Antibody substitutions against a Streptomyces DNA-binding protein

The target is a DNA-binding protein from Streptomyces: MSARLLSIPAVAAALDVNRRTVYRFIAAGELPVVDLRTGVGRSRVRVPAAGLEEFITGRSVTVSRPRC

The starting antibody Fv, numbered sequentially along each chain: VH: QVQLVQSGAEVKKPGSSVKVSCKASGGSIRNLLISWVRQAPGQGLEWMGWIYPLLGAENYAQKFQGRVIITADESSNTAYMELNSLKSEDTAVYYCAKGEVTVPRKRTYRIEGIFGIWGQGTMVTVSS VL: DIVLTQTPLSLPVSLGDQASISCRSSQSILYSNGNTSLHWYLQKPGQSPKLLIYKVSNRASGVPDRFSGSGSGTDFTLKISRVEAEDLGVYFCSQLTSDLRVTFGAGTKLELK

Here is the predicted structure of the unmutated complex.
């Protein structure tokens, strides 16, 4: 899987939750983020696609490992 | 402490591919951001892309999107850069370099774009 | 992509001279949080590049204090207060964009008159 850096709206859509919930997961350390360093606040981060997949599998009966 | 040692020089024909290796020591490649930079003879530096295996993340310069594949193999502690459909303009020295990543808070990664450790370079010559 | 324009492309000097090298970006790289990812490298003949200055003005480990960096927005300068023989080579500036891509200036060759 090609690694991608997902926007917060894209993550919210993939999880079927609002953006506020995604930010809560980030604040709790449940989703990893890359800091883009170009703005203020939460719009300045991206979620690695592999990190989102790890998050999803950690909340299901099927265990998956980050990429490779 | 970390050191990067690259594979030897290569001579290639137009239309072929090349895969240059970058073996890390003094640290696990999983925890390293590895960038690839090339330099044509007498020319400047041209960034190609980076890989950061810890996050499963990679990025490419727009010019090379679709032609370059950057990978990392944790078992051999080696990063690779593969450039396809070679032309004479691809004749260059290819460097790997370790990029700085800081972690200002838990699971927040800041890619700094600072390259403090470089491999020795690999000359790739593309000629008919 | 952001273009970095270095001037001059060639800078002939005598040992002991002060040298000044300019790097200009095609658009401001001063971000709203105050960050500027502008860095300088020296490549000596036959060698890999070596980091000199990071984030505009911070000297890398082992870099003598005769090297200093300054600037903001679009205009950045590297100064060498007294050029020594080991300072000869090609100087490159670089930057990191908000989409995490790197570009380099074309280089400035510091050479003896």
């Amino acid at each position: 899987m090609s690694a991608r850096l997902l926007s917060i709206p894209a993550v919210a859509a993939a999880l079927d939750v609002n953006r506020r919930t995604v930010y809560r997961f980030i604040a709790a350390g449940e989703l990893p983020v890359v800091d883009l360093r170009t703005g203020v606040g939460r719009s300045r981060v991206r979620v690695p696609a592999a990190g989102l997949e790890e998050f999803i599998t950690g909340r299901s009966v099927t265990v998956s490992r980050p990429r490779c | 402490q970390v050191q990067l040692v690259q594979s030897g020089a290569e001579v290639k024909k137009p239309g072929s591919s090349v895969k240059v290796s970058c073996k890390a020591s003094g640290g696990s490649i999983r925890n390293l951001l590895i960038s690839w930079v090339r330099q044509a003879p007498g020319q400047g530096l041209e960034w190609m892309g980076w890989i950061y295996p810890l996050l499963g993340a990679e990025n490419y310069a727009q010019k090379f999107q679709g032609r370059v594949i950057i990978t990392a193999d944790e078992s051999s502690n080696t990063a690779y850069m593969e450039l396809n459909s070679l032309k004479s303009e691809d004749t260059a020295v290819y460097y790997c370099a370790k990029g700085e990543v800081t972690v200002p808070r838990k699971r927040t990664y800041r890619i700094e774009g600072i390259f403090g450790i470089w491999g020795q370079g690999t000359m790739v010559t593309v000629s008919s | 992509d952001i273009v970095l324009t270095q001037t001059p492309l060639s800078l002939p000097v005598s040992l002991g001279d002060q040298a000044s090298i300019s790097c200009r970006s095609s658009q401001s790289i001063l971000y709203s949080n105050g960050n500027t990812s502008l860095h300088w490298y020296l490549q000596k003949p036959g060698q890999s590049p070596k980091l000199l200055i990071y984030k505009v003005s911070n000297r890398a480990s082992g870099v003598p204090d005769r090297f200093s960096g300054s600037g903001s927005g679009t205009d950045f300068t590297l100064k060498i207060s007294r050029v020594e023989a080991e300072d000869l080579g090609v100087y490159f500036c670089s930057q990191l964009t908000s989409d995490l891509r790197v570009t380099f200036g074309a280089g400035t060759k510091l050479e003896l008159k």

All structures and outcomes here are computed, not measured in an assay.

1. Heavy E112S + light Y31D ranks lower than the start, which remains the working design. Heavy E112, in CDR-H3, forms a salt bridge with target R37, while light Y31, in CDR-L1, lies against target R37 and T38. The mutant cannot be placed reliably, so its contacts are unknown. Removing either the charge or the ring could be responsible.

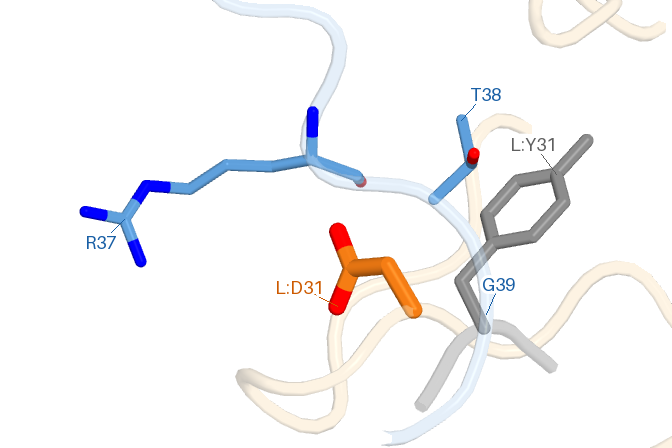
Light Y31D near target R37, T38 and G39, with the old side chain gray, the new one orange and target residues blue. Here and below, any dashes link polar atoms that lie close in one sampled model; the discussion ignores those that don't recur across predictions.

2. Light N33D, in CDR-L1, is computed to be strongly favorable and becomes the working design. The asparagine only grazes target R37, whereas the aspartate rests against it. A negative charge plausibly suits this arginine, although no salt bridge appears. The heavy I111 backbone also gains a hydrogen bond to R37, and light Y31 releases target T38.

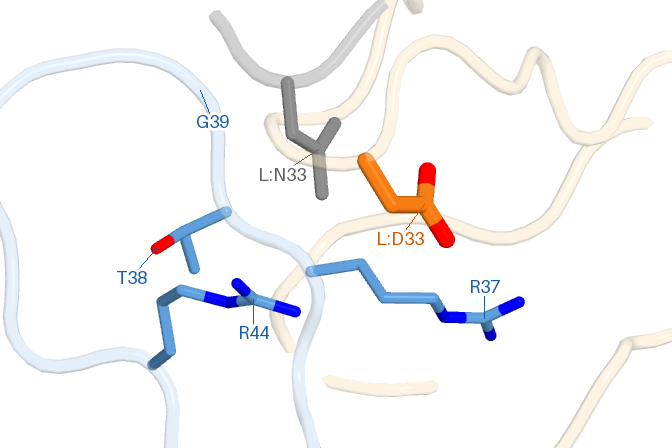
Light N33D with target R37, T38, G39 and R44.

3. With light Y31R, predicted binding is much weaker. Both side chains lie against target R37, but the arginine brings a positive charge close to it. Repulsion probably outweighs a new main-chain hydrogen bond between light S32 and R37.

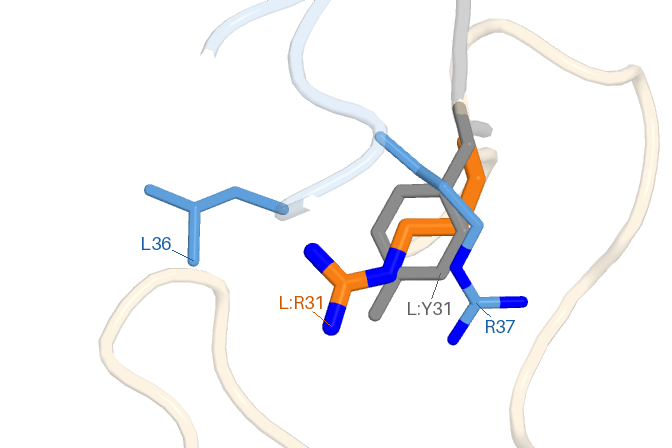
Light Y31R beside target L36 and R37.

4. Heavy R107N, in CDR-H3, ranks far lower. The arginine hydrogen-bonds to the backbone of target G29 and E30. Asparagine keeps the G29 bond, the contact with target P32 and the main-chain pairing with V33, but misses E30. Its shorter, neutral side chain seems a poorer match here, despite added contact with target L31 and new bonds from light S32 to target R37 and G39.

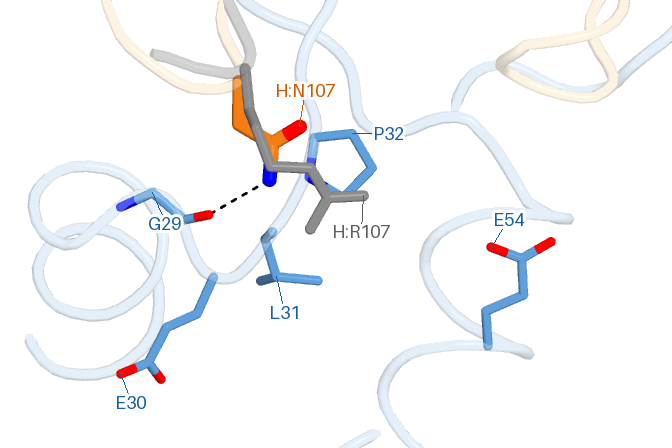
Heavy R107N with target G29, E30, L31, P32 and E54.

5. Heavy A57L, in CDR-H2, ranks higher and joins the working design. Alanine scarcely reaches target L5, while leucine packs against target R4, L5 and P48. The larger hydrophobic side chain likely helps by covering nonpolar surface that a methyl group leaves exposed.

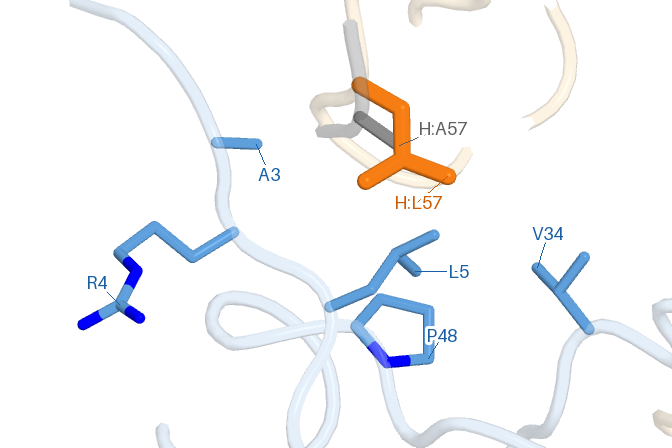
Heavy A57L among target A3, R4, L5, V34 and P48.

6. The CDR-H3 pair heavy K106R + R107M is computed to be unfavorable. Position 106 goes from touching target G29 to hydrogen-bonding with its backbone. Methionine 107 keeps the P32 contact and V33 pairing, but loses the arginine's bonds to target G29 and E30 and a salt bridge to E54 seen in some models. Those losses may dominate, though the substitutions are not separated.

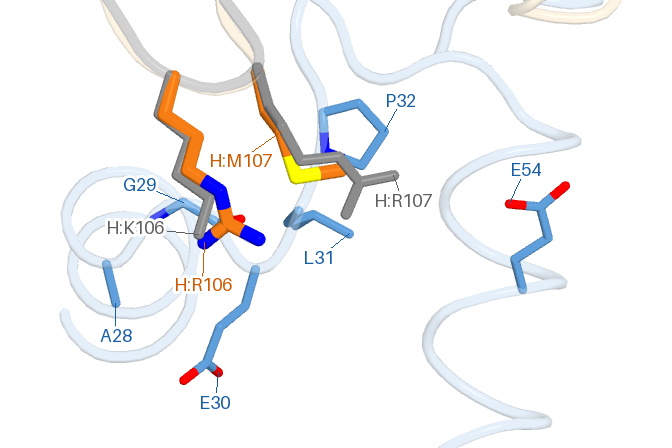
Heavy K106R + R107M with target A28, G29, E30, L31, P32 and E54.

7. For heavy N31K + light N35D, predicted binding is stronger, and both enter the working design. Heavy position 31, in CDR-H1, has no stable target contact before or after. Light position 35, in CDR-L1, goes from no stable contact to a salt bridge with target R37, and light S32 gains a hydrogen bond to the R37 backbone. The new charge pair is a plausible explanation, but neither substitution is tested alone.

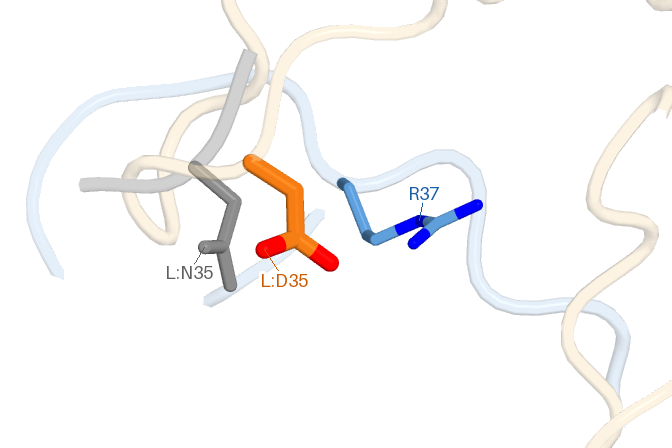
Light N35D beside target R37.

8. Heavy R110M + light L100D ranks much lower. Methionine in CDR-H3 still touches target D35 and R37 but gives up the salt bridge to D35, while removing a positive charge near R37. In CDR-L3, aspartate only brushes target V34 and L36, where leucine packs against L36. The lost salt bridge, the lost hydrophobic contact or both may account for the drop.

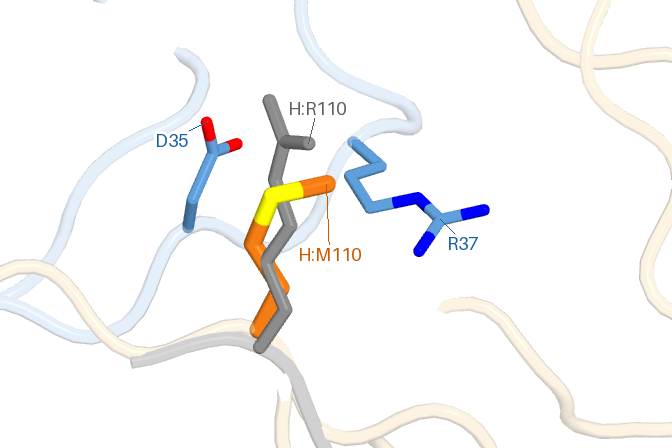
Heavy R110M with target D35 and R37.

9. Light D33S is computed to be strongly unfavorable. Serine hardly reaches target R37, against which the aspartate rests, and neighboring light S32 loses its hydrogen bonds to the R37 backbone. A new contact between light D99 and target M1 does not compensate. Aspartate appears both to complement the arginine and to steady CDR-L1 beside it.

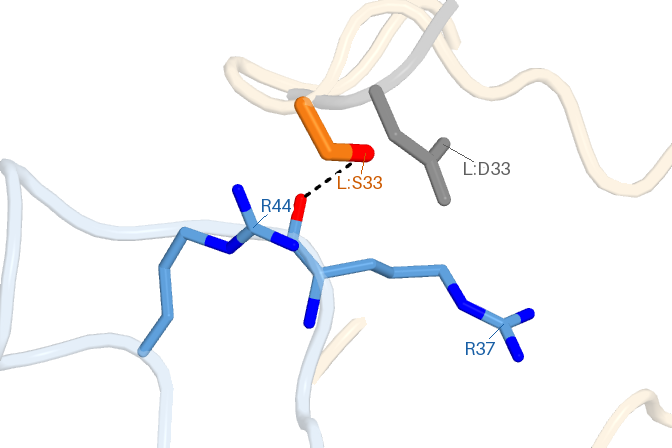
Light D33S with target R37 and R44.

10. Light Y31W leaves the ranking essentially unchanged, and tyrosine is retained. Both rings lie against target R37. An aromatic face can accommodate an arginine, and the larger ring apparently adds little.

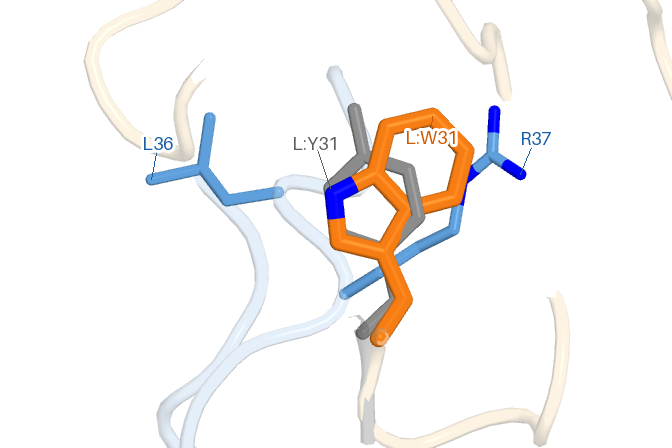
Light Y31W next to target L36 and R37.

11. Predicted binding is far weaker with heavy T108N + light D33A, and the antibody adopts a different pose. In CDR-H3, threonine's contact with target V33 gives way to an asparagine that touches G29 and P32 and hydrogen-bonds to the G29 backbone. Alanine loses the aspartate's contact with target R37. This agrees with light D33S, although the heavy substitution may also contribute.

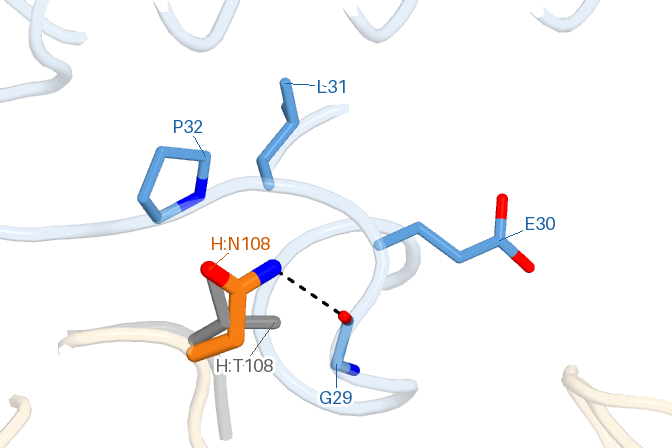
Heavy T108N with target G29, E30, L31 and P32, the old binder laid onto the new pose.

12. Light S98H, in CDR-L3, ranks about level with the working design and is not adopted. Serine skims target L36 and T38, while histidine packs against T38. The closer contact brings no evident gain.

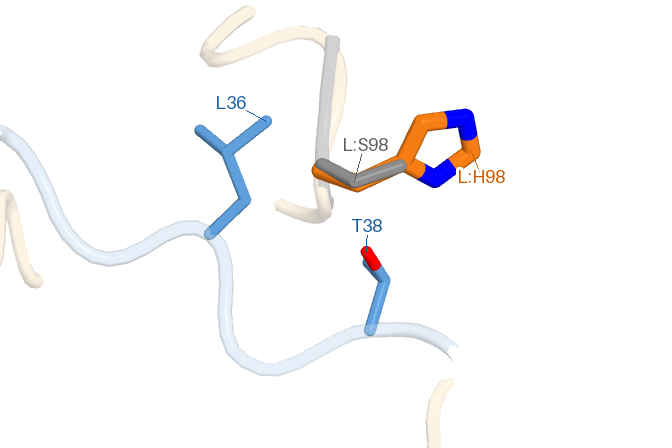
Light S98H near target L36 and T38.

13. Light S98D is computed to be roughly neutral, so serine stays. Aspartate also turns a glancing contact into packing against target T38, without forming a salt bridge. Negative charge therefore does not seem to help everywhere along this target loop.

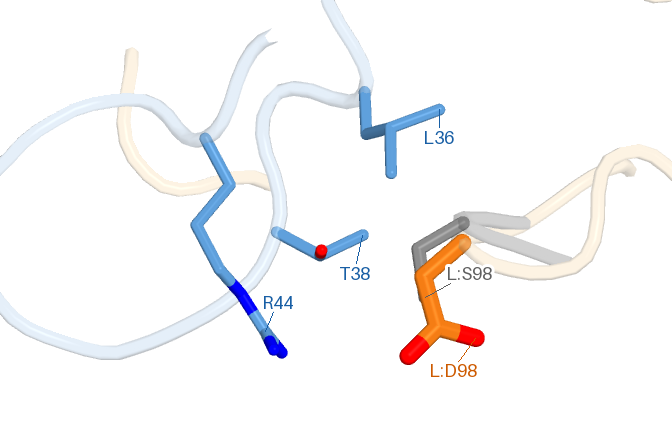
Light S98D with target L36, T38 and R44.

14. Heavy R107L + light Y31V ranks far lower. Leucine keeps the contact with target P32 and the V33 pairing, but its side chain cannot hydrogen-bond to G29 or E30. Valine loses the ring's contact with target R37. The pose shifts, breaking hydrogen bonds from heavy G56 to target R4 and from light S32 to R37. Either substitution could drive the decline.

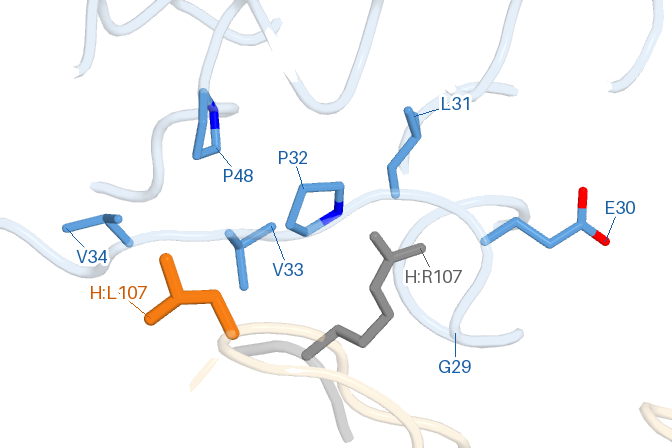
Heavy R107L with target G29, E30, L31, P32, V33, V34 and P48.

15. Heavy L55V + R107H is computed to be very unfavorable. In CDR-H2, valine adds target P32 and V34 to leucine's P48 contact, but heavy G56 loses its bond to target R4, and heavy L57 leaves R4 and P48. Histidine merely touches target G29, losing the arginine's hydrogen bonds, including the V33 pairing. Both loops are disturbed, so the cost cannot be assigned to one substitution.

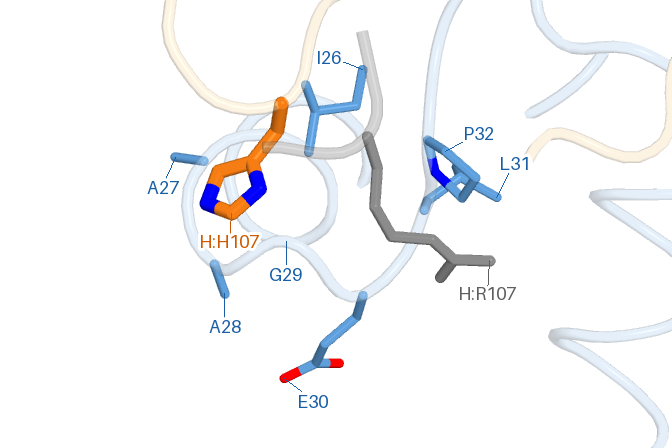
Heavy R107H alongside target I26 through P32.

16. With heavy Y109V, in CDR-H3, predicted binding is weaker. Both residues make main-chain hydrogen bonds with target V33 and D35, so their own contacts do not explain the difference. Heavy R107 loses its bond to target G29, suggesting that tyrosine may help position the loop.

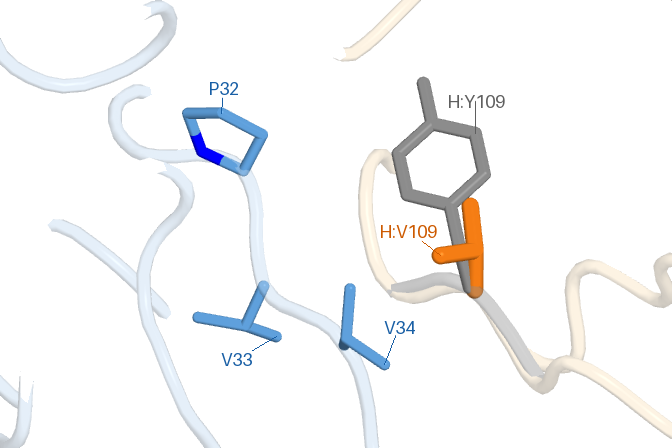
Heavy Y109V near target P32, V33 and V34.

The best design carries heavy N31K + A57L and light N33D + N35D. It ranks far higher than the start, and its interface is predicted with confidence.

Its sequence is: VH: QVQLVQSGAEVKKPGSSVKVSCKASGGSIRKLLISWVRQAPGQGLEWMGWIYPLLGLENYAQKFQGRVIITADESSNTAYMELNSLKSEDTAVYYCAKGEVTVPRKRTYRIEGIFGIWGQGTMVTVSS VL: DIVLTQTPLSLPVSLGDQASISCRSSQSILYSDGDTSLHWYLQKPGQSPKLLIYKVSNRASGVPDRFSGSGSGTDFTLKISRVEAEDLGVYFCSQLTSDLRVTFGAGTKLELK

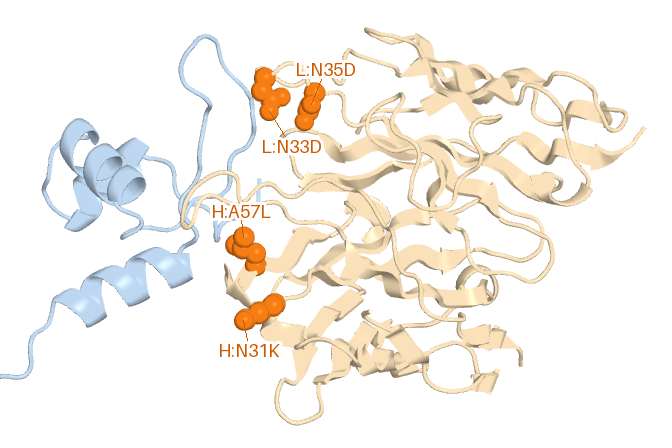
The final complex, with the target pale blue, the binder pale orange and side chains that differ from the start as orange spheres.

The predictions favor surrounding target R37 with acidic side chains at light 33, light 35 and heavy 112, together with an aromatic ring at light 31. They favor a CDR-H3 that pairs its main chain with target V33 and D35, keeping tyrosine at heavy 109 and arginine at heavy 107 to reach the G29 and E30 backbone. Leucine at heavy 57 suits target R4, L5 and P48. Heavy R110 against target D35 and light L100 against L36 appear worth keeping, though they are only tested together, while light 98 tolerates histidine or aspartate. The changes to avoid are a positive charge at light 31, a small neutral residue at light 33, valine at heavy 109 and replacement of heavy R107, since every mutant lacking that arginine ranks lower.